Mutations in a minibinder against an ASCH domain-containing protein

The target was an ASCH domain-containing protein from Caulobacteraceae.

Target sequence: MRDEDPIMLSVAPQYARAILAGIKGVELRRRAPRLQAGTRAWLYSTLPVGEVVAMLTIDKVVEAPLAELWGRYGPHTAIARPAFDAYFAGLDRGAALIIRDVQALKEPVSLQALREKGAFQPPQFYRRMGSDAPNALLNDSELHPAVQVAVG

Starting binder sequence: NLKIEIFSLGTYEGQEVKLEAPRKSLKLAEKKFEKWKKEQKKSGVPSATSFMNFAEDLSYLLEELREEERKRQ

Backbone model:
């Protein structure tokens, strides 16, 4: 498994739609994933959608106090303040994954298609996709041109 | 060398929550989950948010341990 390999990044359907609409450019996480700047990511929209819907680039990972994350990135997260507070319960710091170059798939890849080669389990949060990446992502995915998203 | 096992935390909103754990870290994951469960019983019924926050925190710990093992090989 290599540091330049793409990841699969899992988000709830409403946030996947916000990313595709260009209004969510920041994905918040409780912990900073160990990613190089420019890591490519397949965007998985979780059940009930259950599809990979885009490729995007993680421009960088910012780990910071919660007040800074909210102040700087809150408008670009598509999350309301009460949900932000609940998500970060018990923490005083968090991480922001800054998104750029969102390329919607011309045809989303369903969970069934991801499993054609065998038992594929989508990550709960994220996972680096090495040589075990599903063929449906490697061979026949067509992407729309990149669209930028609001990040501040 | 690096063997990955599926570690199930149970069901959240009708969906099974599964994490990937290095085999060497499976007992640690089990211990942390049992400790979390005991602490939730003292607090009453755990919320779905509390469960998913624990799952995320554990998942990142497991991914960190996976990466450390990869670097040692």

Every structure and binding outcome described here was predicted by computation, not measured.

The first mutant carried Glu16Lys and Glu20Arg, both in the binder's second strand. Glu16 had grazed the target's Gln124, while Glu20 had formed a salt bridge with its Arg127. Predicted binding was essentially unchanged, and the starting design remained the running best. Arg20 still lay against Arg127 despite their like charges, suggesting that the salt bridge was dispensable.

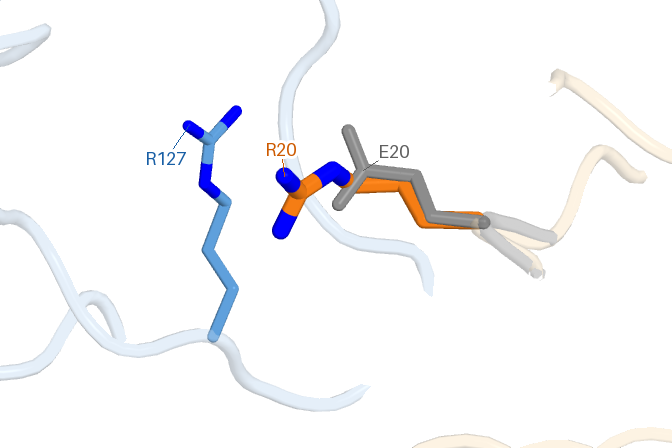
Glu20Arg beside the target's Arg127, with the old side chain gray, the new one orange and target residues blue. Dashes in these pictures mark polar contacts in a single prediction; only those that persist from model to model count as bonds in the text.

Thr49Ile and Glu63Gln altered the binder's second helix, where Thr49 had rested on the target's Ala86 and Glu63 on its Tyr126. Computed binding went up, and this mutant became the running best. Ile49 kept the alanine contact and Gln63 hydrogen-bonded to the Tyr126 backbone, although the binder's Tyr60 lost a hydrogen bond to the target's Arg29. A greasier contact at 49 or the amide's ability to donate a hydrogen bond at 63 could explain the gain.

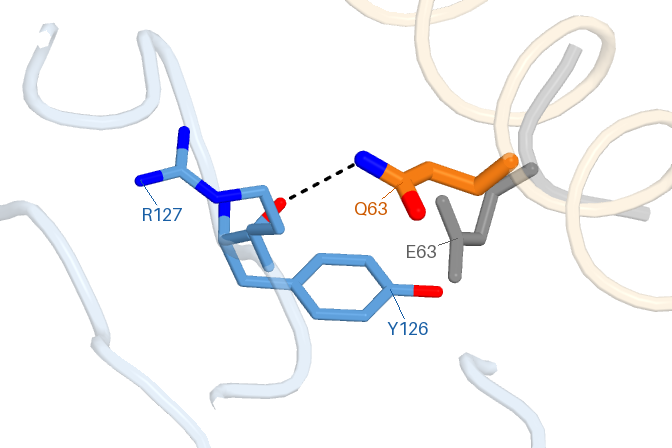
Glu63Gln with the target's Tyr126 and Arg127.

Glu20Tyr and Gln63Pro replaced the binder's partners for Arg127 and the Tyr126 backbone of the target. Predicted binding was greatly reduced, and no reliable complex emerged. Proline cannot supply the amide's hydrogen bond and tends to break helices, making it a plausible cause, though the tyrosine may have contributed.

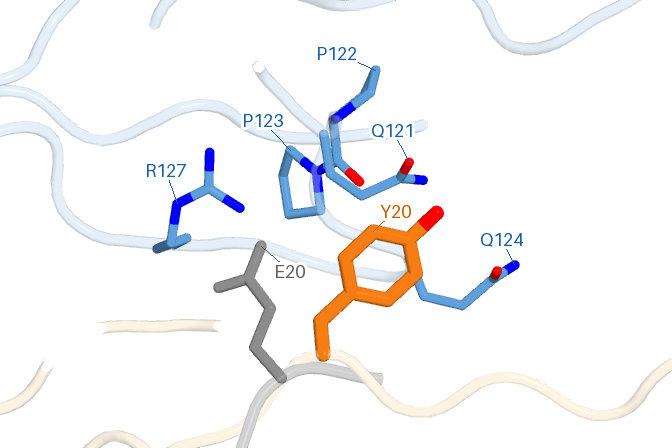
Glu20Tyr laid onto the earlier design's pose, near the target's Gln121, Gln124 and Arg127.

Glu20Gln, at the same salt bridge, was paired with Glu56Lys in the second helix. Glu56 had nestled against the target's Arg30, Tyr87 and Phe125, hydrogen-bonding to Tyr87 and the Arg30 backbone. The pair was predicted to be strongly deleterious, leaving the binder's placement uncertain. Since position 20 had tolerated charge reversal, the likelier cause was Lys56, which would put a positive charge beside target arginines and could not accept hydrogen bonds.

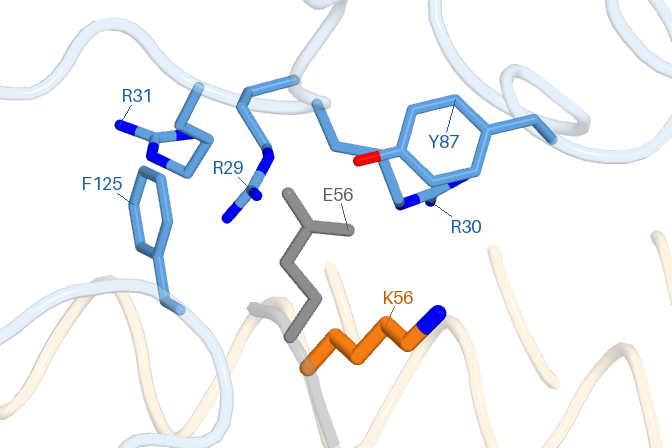
Glu56Lys among the target's Arg29, Arg30, Arg31, Tyr87 and Phe125.

The next mutant combined Gln15Tyr and Asn53Leu. Gln15, in the second strand, had touched the target's Leu47; Asn53, in the second helix, had leaned on its Arg30 and hydrogen-bonded to the backbone of Ala86 and Tyr87. Computed binding fell sharply, with no dependable binding mode. Leucine cannot make those hydrogen bonds, and tyrosine may have been too bulky, but their effects could not be separated.

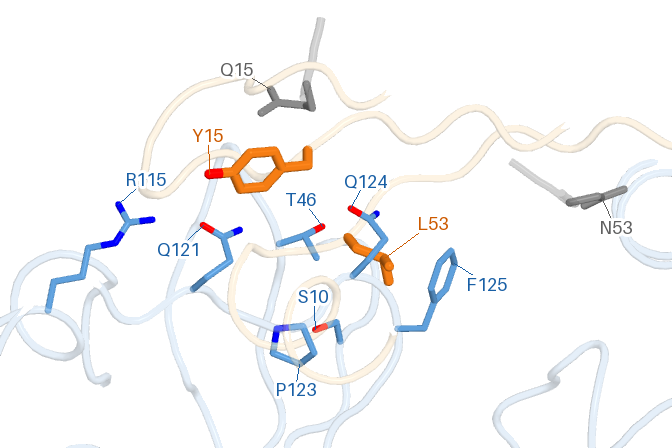
Asn53Leu and Gln15Tyr laid onto the earlier design's pose, with target residues including Thr46, Gln121, Gln124 and Phe125.

Glu20Gln, opposite the target's Arg127, then appeared with Asp57Trp. Asp57, in the second helix, had formed salt bridges with the target's Arg30 and Arg31. A large reduction in binding was predicted, and the binder found no convincing position. Putting a bulky, uncharged ring in place of the acid between those arginines was probably the more damaging change.

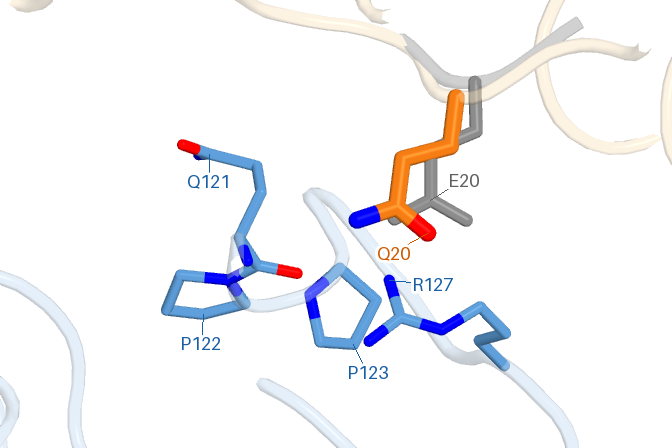
Glu20Gln laid onto the earlier design's pose, near the target's Gln121, Pro122, Pro123 and Arg127.

Ala55Leu and Glu64Lys both lay in the second helix. Ala55 had contacted the target's Phe125, and Glu64 had made a salt bridge with its Arg34. The combination was predicted to be about neutral and was not kept. Leu55 still met Phe125, Lys64 sat near the like-charged Arg34, and the binder's Val17 and Leu19 lost touch with the target's Gln124. This salt bridge also seemed expendable, unless the leucine compensated for it.

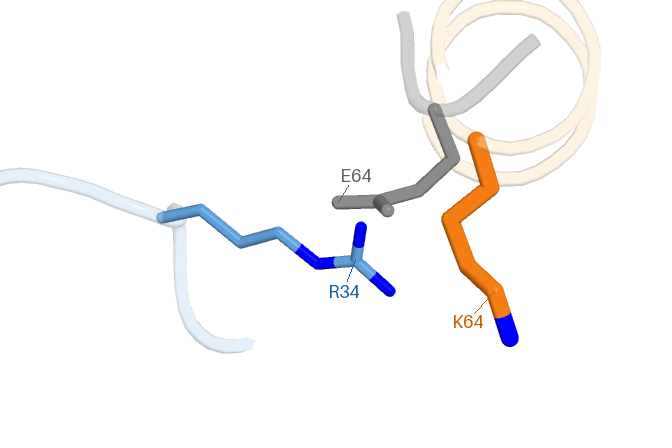
Glu64Lys beside the target's Arg34.

Tyr60Asp and Gln63Ser shortened neighbors on the same helix. Tyr60 had lain across the target's Arg31, Pro33 and Tyr126, and Gln63 had bonded to the Tyr126 backbone. Predicted binding dropped steeply, and the complex could not be modelled reliably. Aspartate probably could not cover the surface that the ring had, and serine may have been too short for the hydrogen bond.

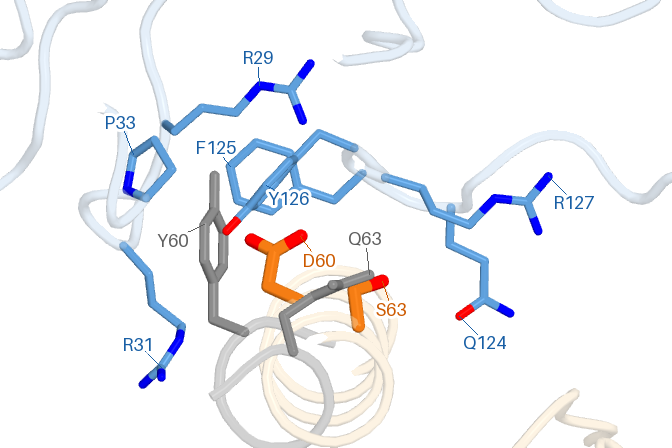
Tyr60Asp and Gln63Ser with target residues including Arg29, Arg31, Pro33 and Tyr126.

Glu16Gln and Glu56Gln each turned an acid into an amide. Glu16 had only brushed the target's Gln124, whereas Glu56 had been held among its Arg30, Tyr87 and Phe125. Computed binding went far down. The contacts did not explain this: Gln56 kept those of the glutamate, and the binder's Tyr60 even gained some with the target's Arg29 and Ala32. As position 16 had tolerated lysine, the likely cost was the loss of negative charge at 56, beside a run of target arginines.

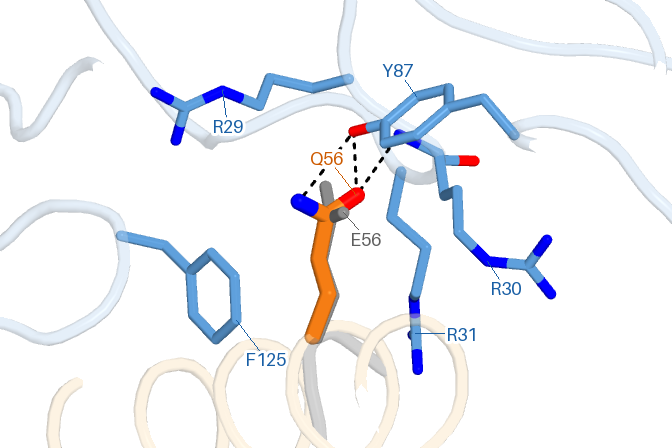
Glu56Gln among the target's Arg29, Arg30, Arg31, Tyr87 and Phe125.

Glu13Gly changed a loop residue with no steady target contact, and Glu64Ile replaced the salt-bridge partner of the target's Arg34. Predicted binding was greatly improved, and this mutant became the running best, retaining Ile49 and Gln63. Ile64 rested against Arg34, while the binder's Tyr60 left the target's Pro33 and Tyr126 and hydrogen-bonded to its Ala32 backbone. Isoleucine may suit the hydrocarbon stem of the arginine, and glycine may have eased the loop's turn; neither was tested alone.

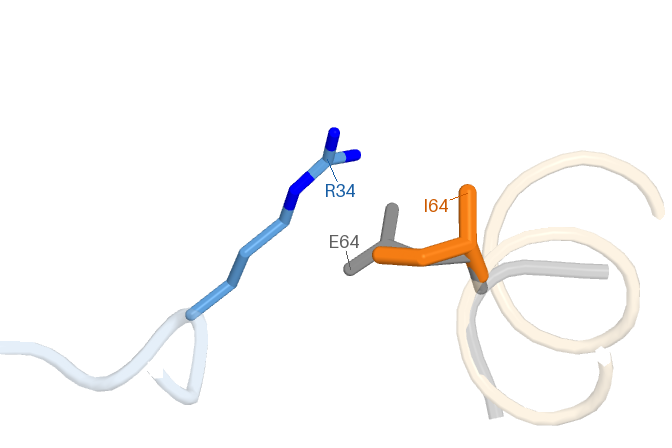
Glu64Ile beside the target's Arg34.

Ile6His and Glu56Tyr followed. Ile6, in the first strand, had touched the target's Gln121, and Glu56 had hydrogen-bonded to its Tyr87 and Arg30 backbone. The mutations were predicted to be highly deleterious, with no trustworthy arrangement of the chains. Tyrosine removed the charge at 56 and probably crowded the site, though histidine could also have disturbed the strand.

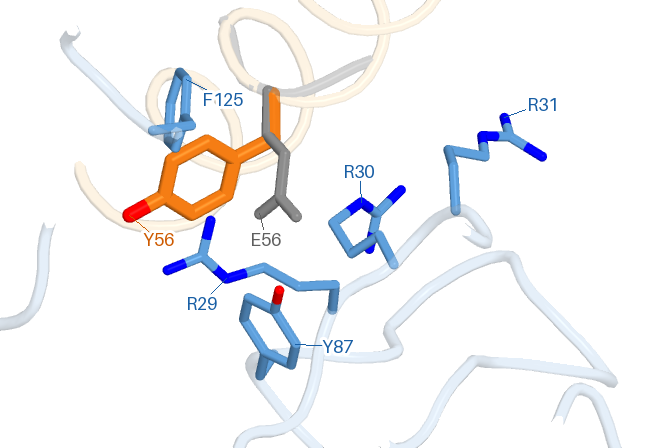
Glu56Tyr laid onto the earlier design's pose, among the target's Arg29, Arg30, Arg31, Tyr87 and Phe125.

Glu20Arg returned with Ala55Asn, changing the residues that had met the target's Arg127 and Phe125, respectively. Predicted binding was much reduced. Arg20 stood near Arg127 without resting on it, and Asn55 left Phe125 to hydrogen-bond with the target's Gln124. The binder's Ile6, Val17 and Leu19 lost their contacts with the target's Gln121 and Gln124. Arg20 and Leu55 had each been tolerated, so a polar group beside Phe125 was the likelier problem, although those mutants had different backgrounds.

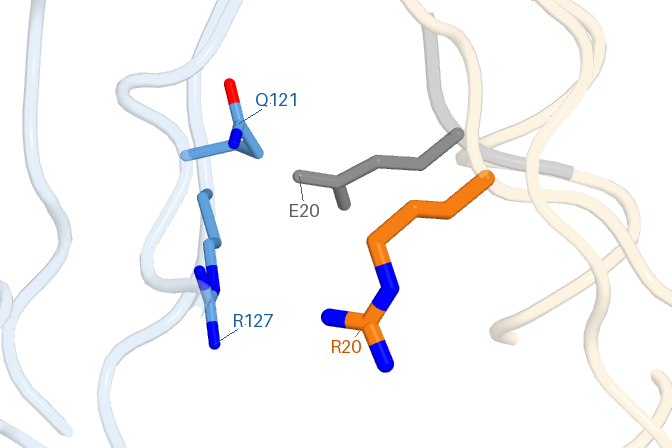
Glu20Arg near the target's Gln121 and Arg127.

Asp57Tyr and Gln63Tyr placed rings where the binder had engaged the target's Arg30 and Arg31 through salt bridges and its Tyr126 through a backbone hydrogen bond. Computed binding declined steeply, and no credible docking was found. As with tryptophan at 57, loss of the acid was a plausible reason, but crowding at 63 could not be excluded.

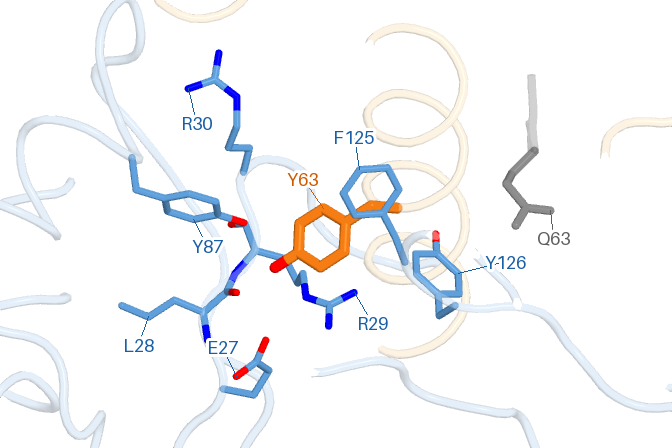
Gln63Tyr laid onto the earlier design's pose, with target residues including Arg29, Phe125 and Tyr126.

In the mutant with Asn53Gln and Tyr60Phe, one side chain grew by a methylene and the other lost a hydroxyl. Asn53 had bonded to the backbone of the target's Ala86 and Tyr87; Tyr60 had lain on its Arg31 and Ala32 and bonded to the Ala32 backbone. Predicted binding was reduced, though less severely than in the preceding mutant. Gln53 kept the bond to Ala86 but not Tyr87, and Phe60 touched only Arg31. Either missing hydrogen bond could account for the decline.

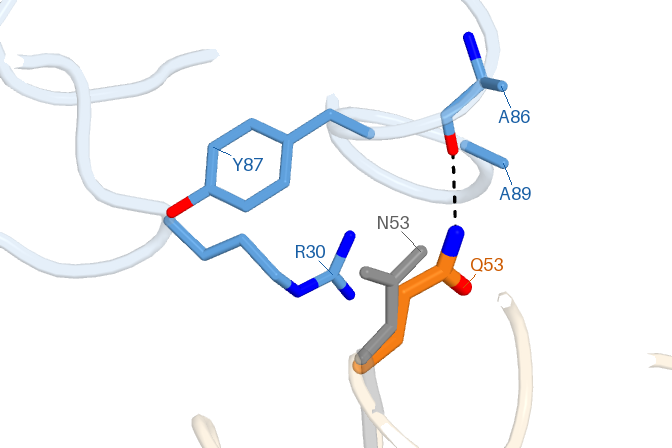
Asn53Gln with the target's Arg30, Ala86, Tyr87 and Ala89.

Gln15Asp and Ile64Tyr altered the binder's contacts with the target's Leu47 and Arg34, respectively. Binding was computed to go down heavily, and the binder's position became uncertain. A short, charged side chain is probably a poor neighbor for leucine, and tyrosine may have fitted Arg34 less well than isoleucine, but the cause remained unresolved.

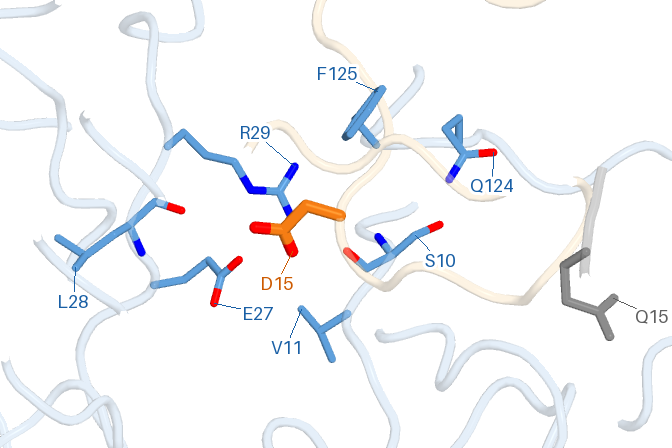
Gln15Asp laid onto the earlier design's pose, with target residues including Ser10, Arg29, Gln124 and Phe125.

Ile6Pro and Asn53Val replaced the strand residue touching the target's Gln121 and the amide bonded to its Ala86 and Tyr87 backbone. The prediction was strongly deleterious, with no well-defined complex. Valine, like leucine, cannot make side-chain hydrogen bonds, and proline may have disrupted the first strand.

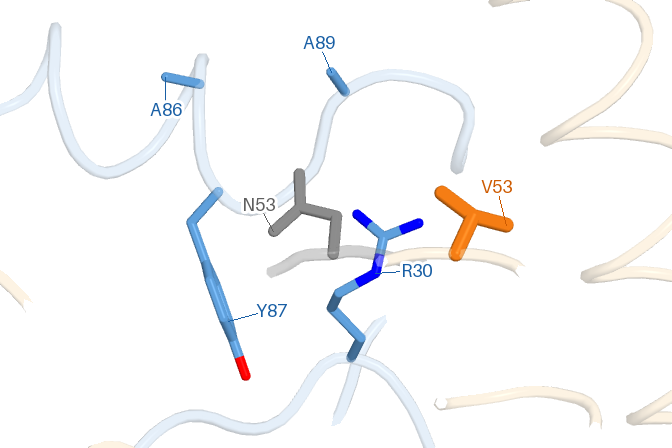
Asn53Val laid onto the earlier design's pose, with the target's Arg30, Ala86, Tyr87 and Ala89.

Glu56Asp shortened the acid lodged among the target's Arg30, Tyr87 and Phe125, and Glu68Tyr changed a helix residue that had skimmed its Arg34. Computed binding fell a long way. Tyr68 made no steady contact. Asp56 bonded to the target's Tyr87 and Gln124 but no longer reached the Arg30 backbone, and the binder's Met52 and Ala55 came off Phe125. The shorter acid appeared to shift the helix on the target.

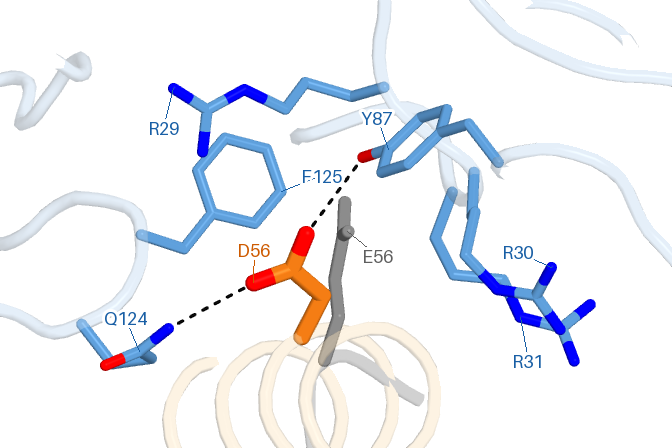
Glu56Asp with target residues including Arg30, Tyr87, Gln124 and Phe125.

Glu56Asp, at that same site, was also combined with Gln15Arg, at the contact with the target's Leu47. Predicted binding was greatly reduced. Arg15 only grazed the target's Thr46 and Leu47, while Asp56 again traded the Arg30 backbone for Gln124, and the binder's Met52 and Ala55 again left Phe125. The same rearrangement with a different accompanying mutation suggested that position 56 needed glutamate's length as well as its charge.

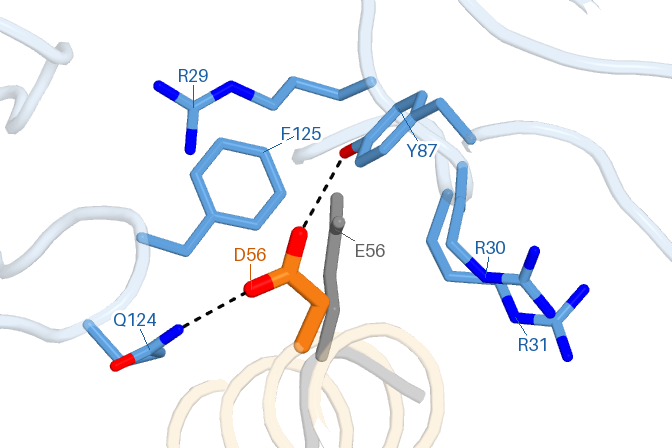
Glu56Asp among the target's Arg29, Arg30, Arg31, Tyr87, Gln124 and Phe125.

The best design overall carried Glu13Gly, Thr49Ile, Glu63Gln and Glu64Ile. Its predicted binding was greatly improved over the start, and its interface was modelled with confidence.

Final binder sequence: NLKIEIFSLGTYGGQEVKLEAPRKSLKLAEKKFEKWKKEQKKSGVPSAISFMNFAEDLSYLLQILREEERKRQ

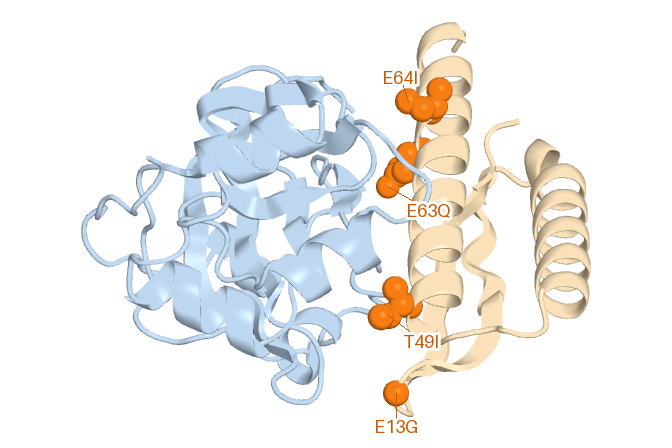
The whole final complex, with the target pale blue, the binder pale orange and the side chains that differ from the start as orange spheres.

For this target, the predictions favored a helix laid against Arg30, Arg31, Tyr87 and Phe125. The clearest preference was for glutamate at binder position 56, as every mutant that changed its charge, length or bulk had much lower predicted binding. Around it, they favored Asp57 for the target's arginines, Asn53 for its Ala86 and Tyr87 backbone, Tyr60 for its Arg31 and Ala32, and nonpolar residues at 52 and 55 against its Phe125. Farther along the helix, isoleucine at 49 and 64 and glutamine at 63 were preferred, together with glycine in the loop at 13, while the binder's Ile6, Gln15, Val17 and Leu19 supplied contacts from the strands. Because mutations came in pairs, these individual preferences remained inferences.

The salt bridges to the target's Arg127 and Arg34 appeared optional. The predictions argued instead against replacing the acids at binder positions 56 and 57, putting hydrophobic residues at 53 or a polar one at 55, removing the ring or hydroxyl at 60, and introducing proline into the interface helix or strands.